# Mutational analysis of a minibinder against a DUF4846 domain-containing protein

The target was a DUF4846 domain-containing protein from Bacteroidota.

Target sequence: MKNTKYLIPIFIIILLACKPKTDKQRATPVDRLAQDNPQSVKQINNLINPNGQNAESRILPPDGFNRIEVNENSFATYLRQLPLKPDGSEVRYHNGNTKPNRNIYTAVVDMDIGKKDLHQCADAVMRLYAEYLWGQKQYDKIHFNFTNGFRVDYTEWMKGKRIVVKGNKSYWVEANSPSNTYKDFWGYMEIVFSYAGTLSLSKELTSVDIDDMKIGDVFIQGGSPGHAVIVVDIASNPSTNEKAFLLAQSYMPAQEVQILKNPNNDKISPWYSTTFREILKTPEWTFNKGDLKRFGAN

Starting binder sequence: NLEEFIRQFIKEFEFVLEYFVEKFEDILEQYRNGNIDEEEAEKKIMELLEEFEQWAEQFLMNFIFQLEQYLEKEREQQ

Structure prediction before any mutation:
Amino acid sequence: MKNTKYLIPIFIIILLACKPKTDKQRATPVDRLAQDNPQSVKQINNLINPNGQNAESRILPPDGFNRIEVNENSFATYLRQLPLKPDGSEVRYHNGNTKPNRNIYTAVVDMDIGKKDLHQCADAVMRLYAEYLWGQKQYDKIHFNFTNGFRVDYTEWMKGKRIVVKGNKSYWVEANSPSNTYKDFWGYMEIVFSYAGTLSLSKELTSVDIDDMKIGDVFIQGGSPGHAVIVVDIASNPSTNEKAFLLAQSYMPAQEVQILKNPNNDKISPWYSTTFREILKTPEWTFNKGDLKRFGAN
Amino acid sequence: NLEEFIRQFIKEFEFVLEYFVEKFEDILEQYRNGNIDEEEAEKKIMELLEEFEQWAEQFLMNFIFQLEQYLEKEREQQ
Repeated sequence: MKNTKYLIPIFIIILLACKPKTDKQRATPVDRLAQDNPQSVKQINNLINPNGQNAESRILPPDGFNRIEVNENSFATYLRQLPLKPDGSEVRYHNGNTKPNRNIYTAVVDMDIGKKDLHQCADAVMRLYAEYLWGQKQYDKIHFNFTNGFRVDYTEWMKGKRIVVKGNKSYWVEANSPSNTYKDFWGYMEIVFSYAGTLSLSKELTSVDIDDMKIGDVFIQGGSPGHAVIVVDIASNPSTNEKAFLLAQSYMPAQEVQILKNPNNDKISPWYSTTFREILKTPEWTFNKGDLKRFGAN
Repeated sequence: NLEEFIRQFIKEFEFVLEYFVEKFEDILEQYRNGNIDEEEAEKKIMELLEEFEQWAEQFLMNFIFQLEQYLEKEREQQ
């Protein structure tokens, strides 16, 4: 065995050295400081309607901005109308644990992600697009590539075929009777989640200029690590032509889809401005302007 | 408050670390059961460590950025 190839434990030790000790001091509350009025400008600019039950009705555009018009039954309409859990809901991991970092998102999308550790960053993006197409009965448009390059068409899955993955090879086999229930669709998505990721997805998507951003576009960095966030809404200011957009993500470990806060600007959070210079800082990942991509027609 | 902010990041790191440990153990299980050979196990381990390293880099950079933003706002409110 090549034991000397495991010099990467040095990396792990370095990273673990950043792990803080168990804290013995639990409380630092200061009653007097709690009465200091931190009701700064950001509380005045409340863009959240707590009674809104979907993204559009929950999250108001910034002053002077209007949501762009979208076509009925489009992917943009599907994303804008994503159902949300009650205001104040916390993101859960696939295993039911609460995501500890609660200050990075403003809303949780009300959708089941399953109990397996599969539905992560790229998976959520693929799931949203595929689920939209499935609801539109556009089954022939549902396809993804595995990281090994194998194309997986949902129409073959509907016929009852299943996939055997052996080493770096994949192939279809006859396995079941034809079926197209949501459970069958979810089974297809789970095999896609298992063998596709940011690397394969980023290669399938087409590069898009920031100025041409549309709802459903994806900031994506393919590789290891990879991450992806999806644009779920856009608003524009007709006086300045500035655009603002909302981002949604899942991440590792597999977790519920969440609409992100904007850590760069409290006045318009959760909205992001398209006027960022070279990098887009999101709460858990930094993207470049060149990372914006779009799903193709087929 | 600052303590709660920092504790949330620490706990997040712990959950993700546990995630990587579980994936590492799964690779060892597959090797032990004969589902993958030594060469394939070594490759999977190296890929997992690379994923962890780059995740940790993003996590630390974003923690530092958000901490700086938090401290700046605390100073402005005083």

All structures and outcomes described here are model-based predictions, and none was tested experimentally.

## 1. E3R/F65V/K73H

When E3R/F65V/K73H was introduced into the starting binder, the initial reference, predicted binding weakened greatly. No reliable pose emerged. In binder helix 2, Phe65 had packed against target Pro263 and Lys281, and Lys73 had formed a salt bridge with target Asp266. Smaller valine and mostly neutral histidine may have sustained neither interaction. Glu3, in helix 1, had only grazed the target.

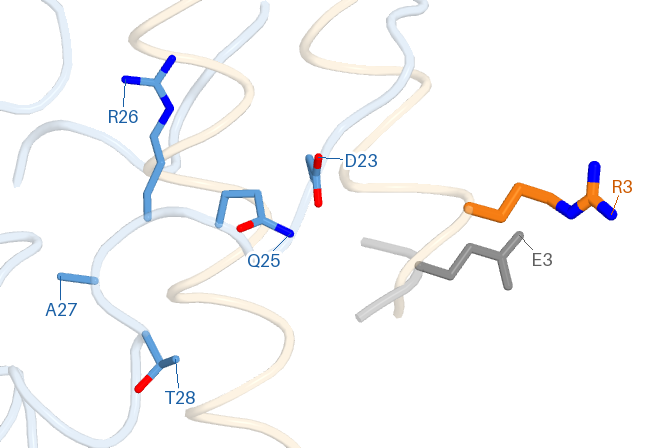
E3R near target Arg26, Ala27 and Thr28, with the old side chain gray, the new one orange and target residues blue. Each close-up shows one of several predicted models, with close polar atoms joined by dashes; some don't hold up in repeat predictions, and the text doesn't count them.

## 2. E12K/E38A/E50Y

E12K/E38A/E50Y rendered the binder far less sticky in the model. The complex could not be placed with confidence. Binder Glu12, in helix 1, had formed a salt bridge with target Lys99 and hydrogen bonds with target Tyr93 and the Asn101 backbone. Reversing its charge was the likeliest cause, since Glu38 and Glu50 had made only marginal contact.

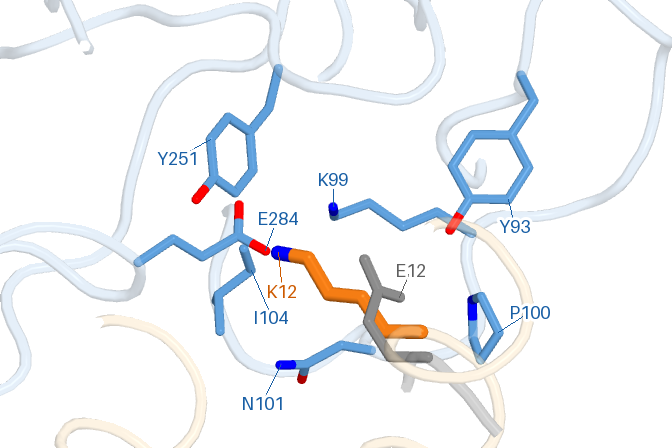
E12K near target Tyr93, Lys99 and Asn101, with the variant laid onto the earlier pose.

## 3. I45Y/Q58V/K73R

For I45Y/Q58V/K73R, predicted affinity was sharply lowered relative to the reference. The pose was again unresolved. Binder Gln58 had packed against target Trp285 and hydrogen-bonded to the Thr286 backbone, a bond that a valine side chain cannot make. Arginine preserved the charge at position 73, while Ile45 had lacked stable target contact, though neither mutation could be excluded as a cause.

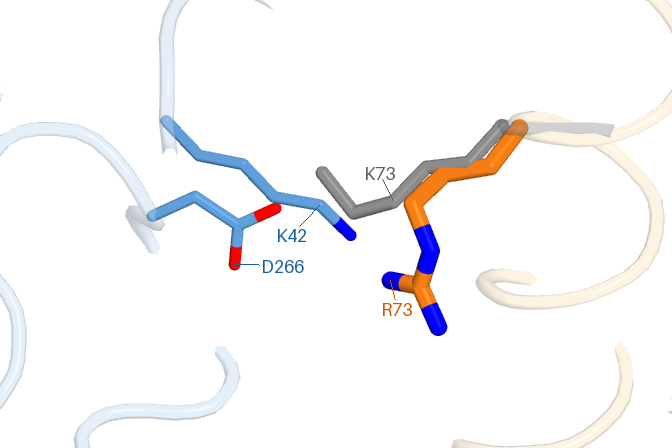
K73R near target Lys42 and Asp266, with the variant laid onto the earlier pose.

## 4. E4N/E14I

E4N/E14I was expected to weaken binding. Neutral Asn4 lost the salt bridge between binder Glu4 and target Arg102, while position 14 remained away from the interface. The pose shifted, drawing binder Gln8 and Phe15 off target Pro100. The missing charge pair plausibly contributed, and the starting design remained the reference.

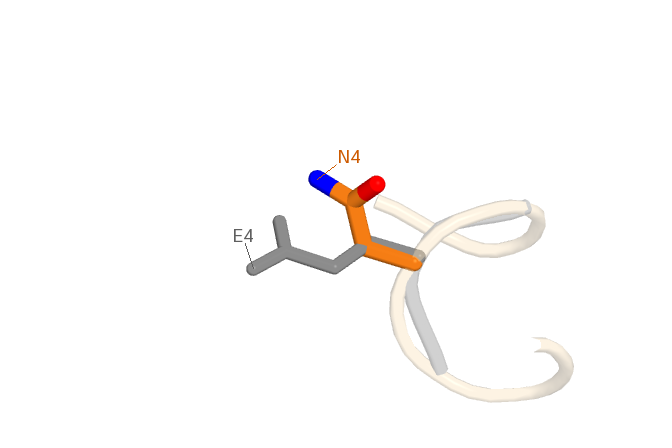
E4N, with the old binder laid onto the new pose and no target residue close enough to be drawn.

## 5. Q8D/F9W/Q54E

Predicted engagement of the target by the Q8D/F9W/Q54E variant intensified. Binder Asp8 exchanged a hydrogen bond with target Asn103 for a salt bridge with Arg102, and Trp9 kept the packing against target Asn101. In helix 2, Glu54 retained target Pro225 and also reached Trp285. Both the charge pair and the added packing may have helped. This variant became the reference.

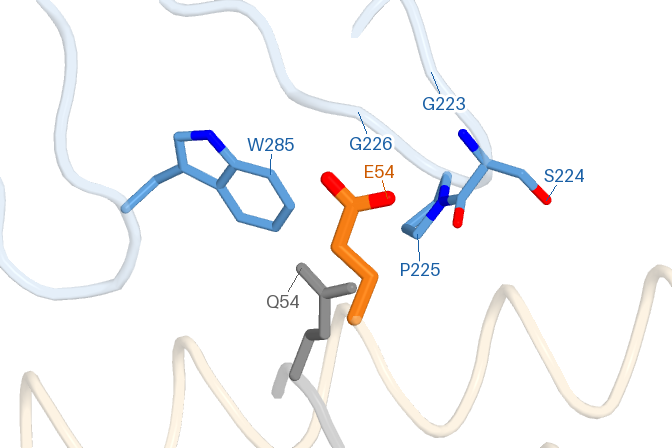
Q54E near target Ser224, Pro225 and Trp285.

## 6. E51G/E57S

Computed affinity following E51G/E57S increased over the reference. Gly51 gave up most of the packing of Glu51 against target Ser224 and Pro225, and position 57 made no stable contact before or after. In the shifted pose, binder Phe20 reached target Pro225 and binder Trp55 hydrogen-bonded to target Tyr251. The gain may have arisen indirectly from this repositioning. Both mutations were carried forward.

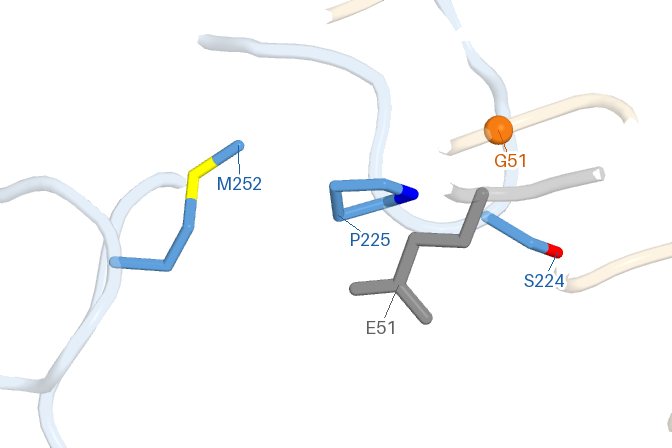
E51G near target Ser224, Pro225 and Met252.

## 7. E3R/N62A

With E3R/N62A introduced, predicted binding stayed about the same. Ala62 still packed against target Glu284 but lost the hydrogen bond to its backbone and the contact with Pro283. Binder Phe65 gained target Asn264, perhaps compensating, while the Asp8 salt bridge lapsed. Arg3 had no lasting contact, and its tolerance here suggested that the other mutations had driven the loss in variant 1. The reference was retained.

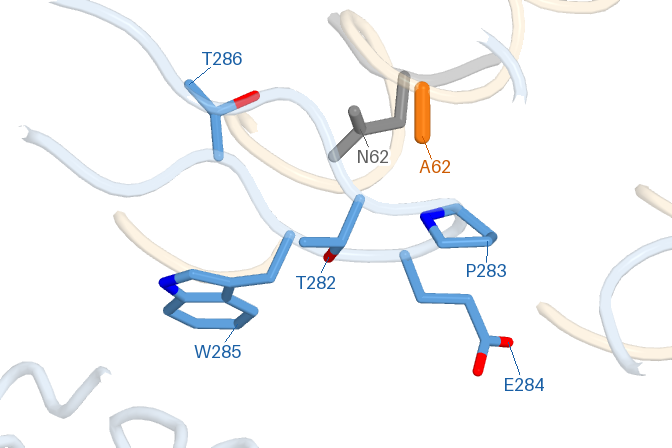
N62A near target Pro283, Glu284 and Trp285.

## 8. E47T/G51Q/F52I

E47T/G51Q/F52I left the modelled binder about as sticky as the reference, and was not adopted. Binder Gln51 restored packing against target Ser224 and Pro225, Thr47 only brushed Ser224, and Ile52 lost a marginal contact with it. Meanwhile, binder Asp8 and Phe15 left target Pro100. Glycine thus appeared unnecessary at position 51, at least in this combination.

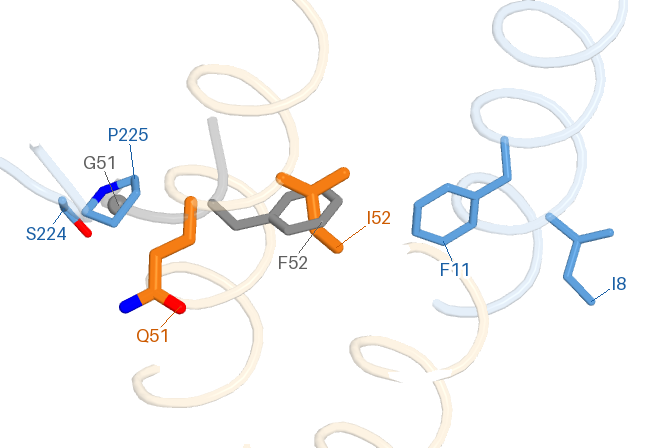
G51Q and F52I with target Ile8, Phe11, Ser224 and Pro225.

## 9. E12D/V16A/L48K

For E12D/V16A/L48K, predicted affinity was lowered. Binder Asp12 kept its hydrogen bond to the target Asn101 backbone but lost Tyr93 and the Lys99 salt bridge. Ala16 largely withdrew from target Met252, and position 48 remained peripheral. Together with variant 2, this suggested that position 12 needed both the charge and the reach of glutamate, although reduced packing at position 16 could also have contributed.

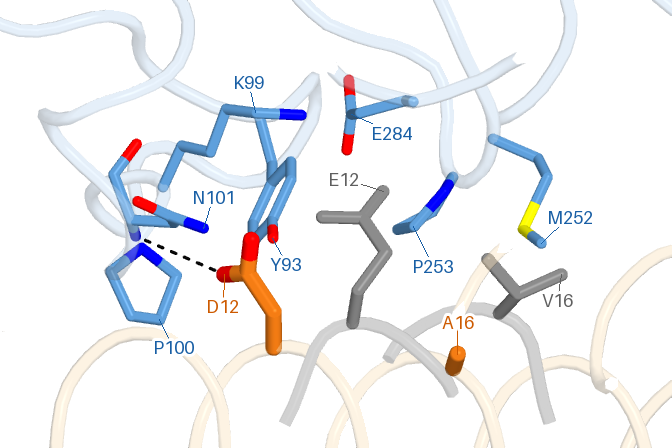
E12D and V16A with target Tyr93, Lys99, Asn101 and Met252.

## 10. K11R/F52R/E53Q

K11R/F52R/E53Q was expected to leave binding essentially as it was. Binder Arg11 packed against target Pro100 as lysine had, consistent with either long side chain serving there. Arg52 and Gln53 made no persistent contact. The hydrogen bond from binder Trp55 to target Tyr251 disappeared without evident cost. The reference stood.

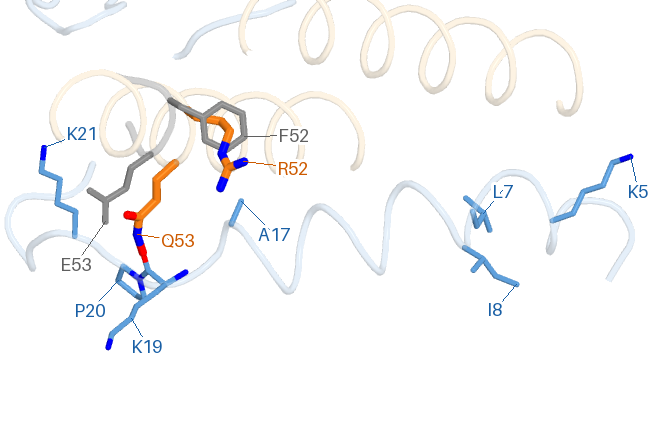
F52R and E53Q with target Lys5, Leu7, Ile8 and Lys19.

## 11. E53K/F59I/K73N

Modelled engagement by the E53K/F59I/K73N variant waned markedly. No dependable pose was obtained. Of the original residues, only binder Lys73 had held a stable contact, its salt bridge with target Asp266, which asparagine cannot form. Every variant altering Lys73 had fared very poorly, even with arginine, but always alongside other mutations. Replacing Phe59 might also have disturbed packing within the binder.

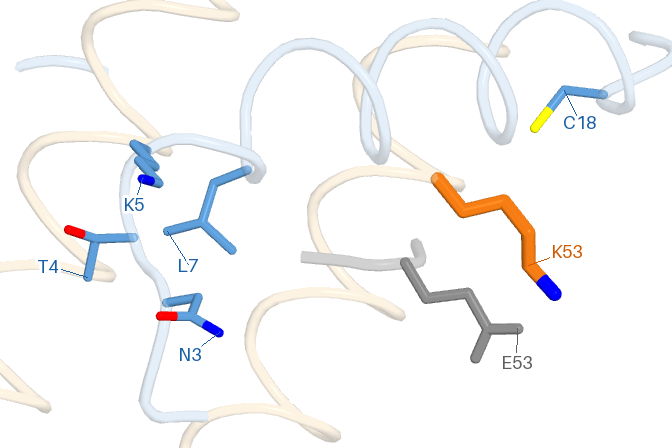
E53K with target Asn3, Thr4, Lys5, Leu7 and Cys18.

## 12. F15V/L60T/N62T

Predicted affinity following F15V/L60T/N62T increased. Binder Val15 kept target Tyr93 and Pro100 and added Pro253. Thr62 hydrogen-bonded to the backbone of target Pro283 instead of Glu284 and extended its packing to Trp285, while Thr60 mostly released target Ile14. Binder Gln58 gained a hydrogen bond to the target Thr286 side chain. Compact side chains may have let both helices settle more closely against the target loops. This variant became the reference.

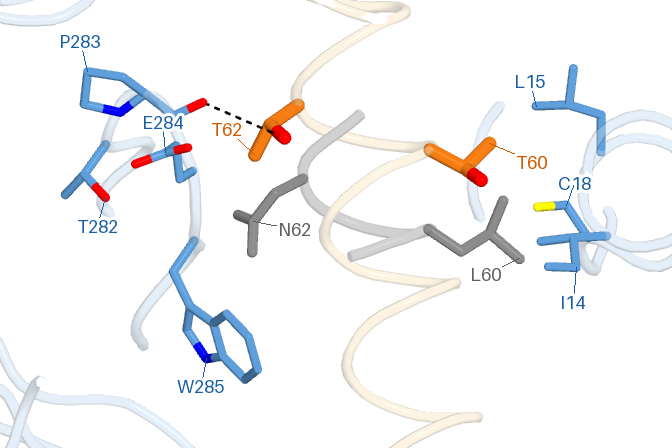
L60T and N62T with target Ile14, Pro283, Glu284 and Trp285.

## 13. T60Y/M61Q

When T60Y/M61Q was introduced, predicted binding changed little. Both binder positions had been marginal. Tyr60 now packed against target Leu15, Lys19 and Pro20, and Gln61 against Pro20. These additions suggested that the target's N-terminal segment offered little benefit, and the mutations were not kept.

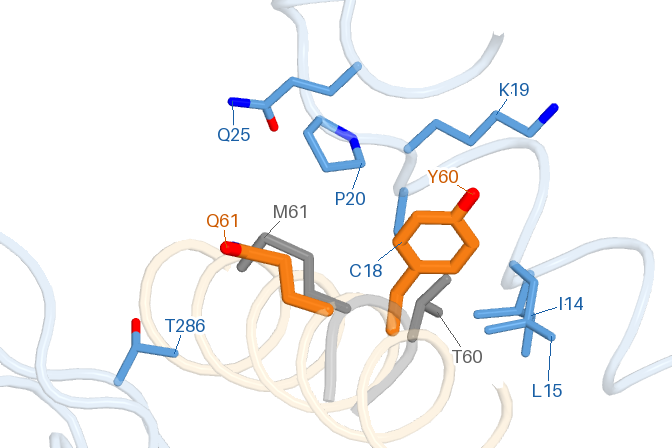
T60Y and M61Q with target Leu15, Lys19 and Pro20.

## 14. L17I/L48F/E76A

L17I/L48F/E76A made the binder no more or less sticky in the model. Binder Ile17 gained packing against target Leu7, again in the N-terminal segment. Phe48, like leucine, only skimmed target Ser224, and position 76 stayed clear of the target. All three positions appeared tolerant, and the reference was unchanged.

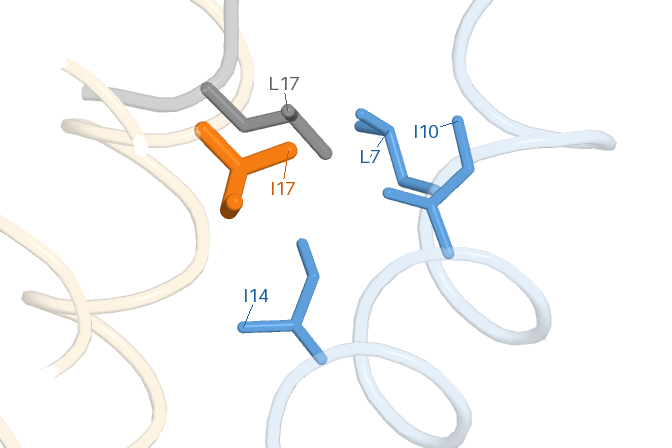
L17I near target Leu7, Ile10 and Ile14.

## 15. E18F/Q69M

For E18F/Q69M, computed affinity was neither appreciably raised nor lowered. Binder position 18 had no stable contact with either side chain. Gln69 had been only lightly touching target Pro263, and Met69 grazed Pro263 and Asn264. The added hydrophobic surface apparently found little to pack against, and neither mutation was retained.

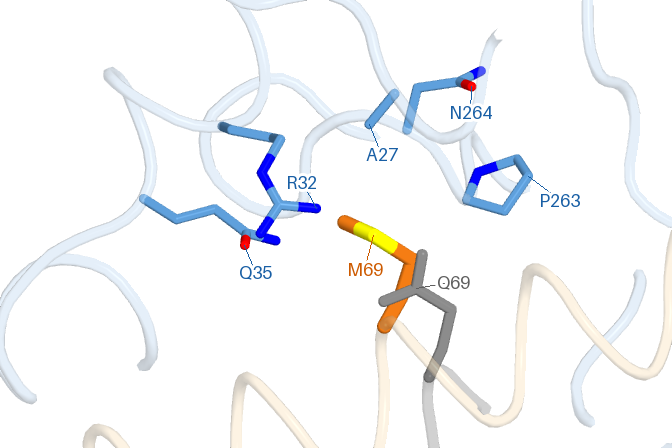
Q69M near target Pro263 and Asn264.

## 16. V15T/Q66D/E76Q

V15T/Q66D/E76Q was expected to weaken binding. Binder Gln66 had packed against target Pro263 and Pro283 and hydrogen-bonded to the Pro283 backbone, and the shorter, charged Asp66 kept none of this. Polar Thr15 lost target Pro100, while Gln76 merely brushed target Val41. Binder Asp8 and Glu12 also lost target Arg102 and Asn101, respectively. Losses on both helices probably contributed, and the reference stood.

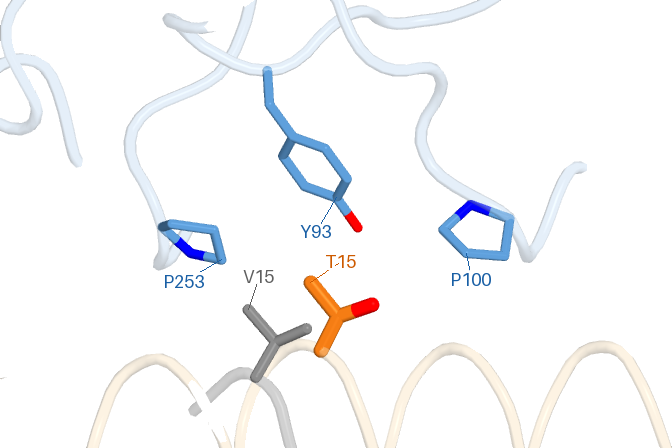
V15T near target Tyr93, Pro100 and Pro253.

## Resulting design and target preferences

The best design was variant 12, which carried Q8D/F9W/F15V/E51G/Q54E/E57S/L60T/N62T. It was predicted to bind far better than the starting design, with a confidently modelled interface.

Final binder sequence: NLEEFIRDWIKEFEVVLEYFVEKFEDILEQYRNGNIDEEEAEKKIMELLEGFEEWASQFTMTFIFQLEQYLEKEREQQ

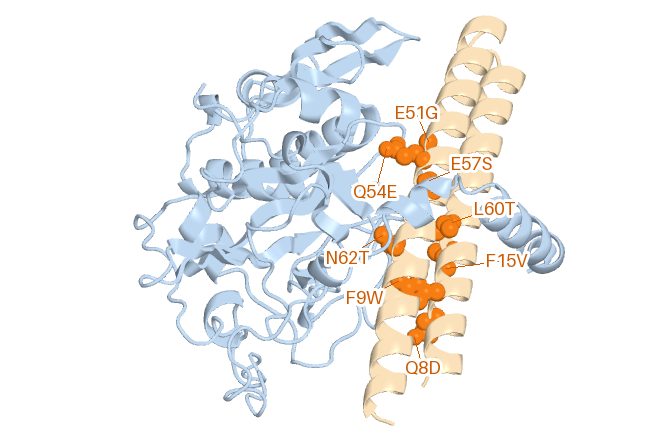
The whole final complex, with the target pale blue, the binder pale orange and side chains differing from the start as orange spheres.

Because mutations were always combined, individual preferences remained inferences. On binder helix 1, the predictions favored acidic residues facing the target's basic loop: Asp8 against Arg102, and the longer Glu12 against Lys99, Tyr93 and Asn101. They also favored aromatic Trp9 against target Asn101 and Ile104, small nonpolar Val15 among target Tyr93, Pro100 and Pro253, and Val16 and Tyr19 against target Met252.

On helix 2, the predictions favored Glu54 and Trp55 packing against target Trp285, with neutral hydrogen-bond donors Gln58, Thr62 and Gln66 addressing the target backbone at Pro283 and Thr286. Aromatic Phe65 against target Pro263 and Lys281, and Lys73 opposite target Asp266, completed the interface.

The predictions argued against reversing or shortening Glu12, making Val15 polar, trimming Val16 or Phe65, removing the donors at positions 58 and 66, and replacing Lys73. Extra packing against the target's N-terminal segment brought no predicted gain.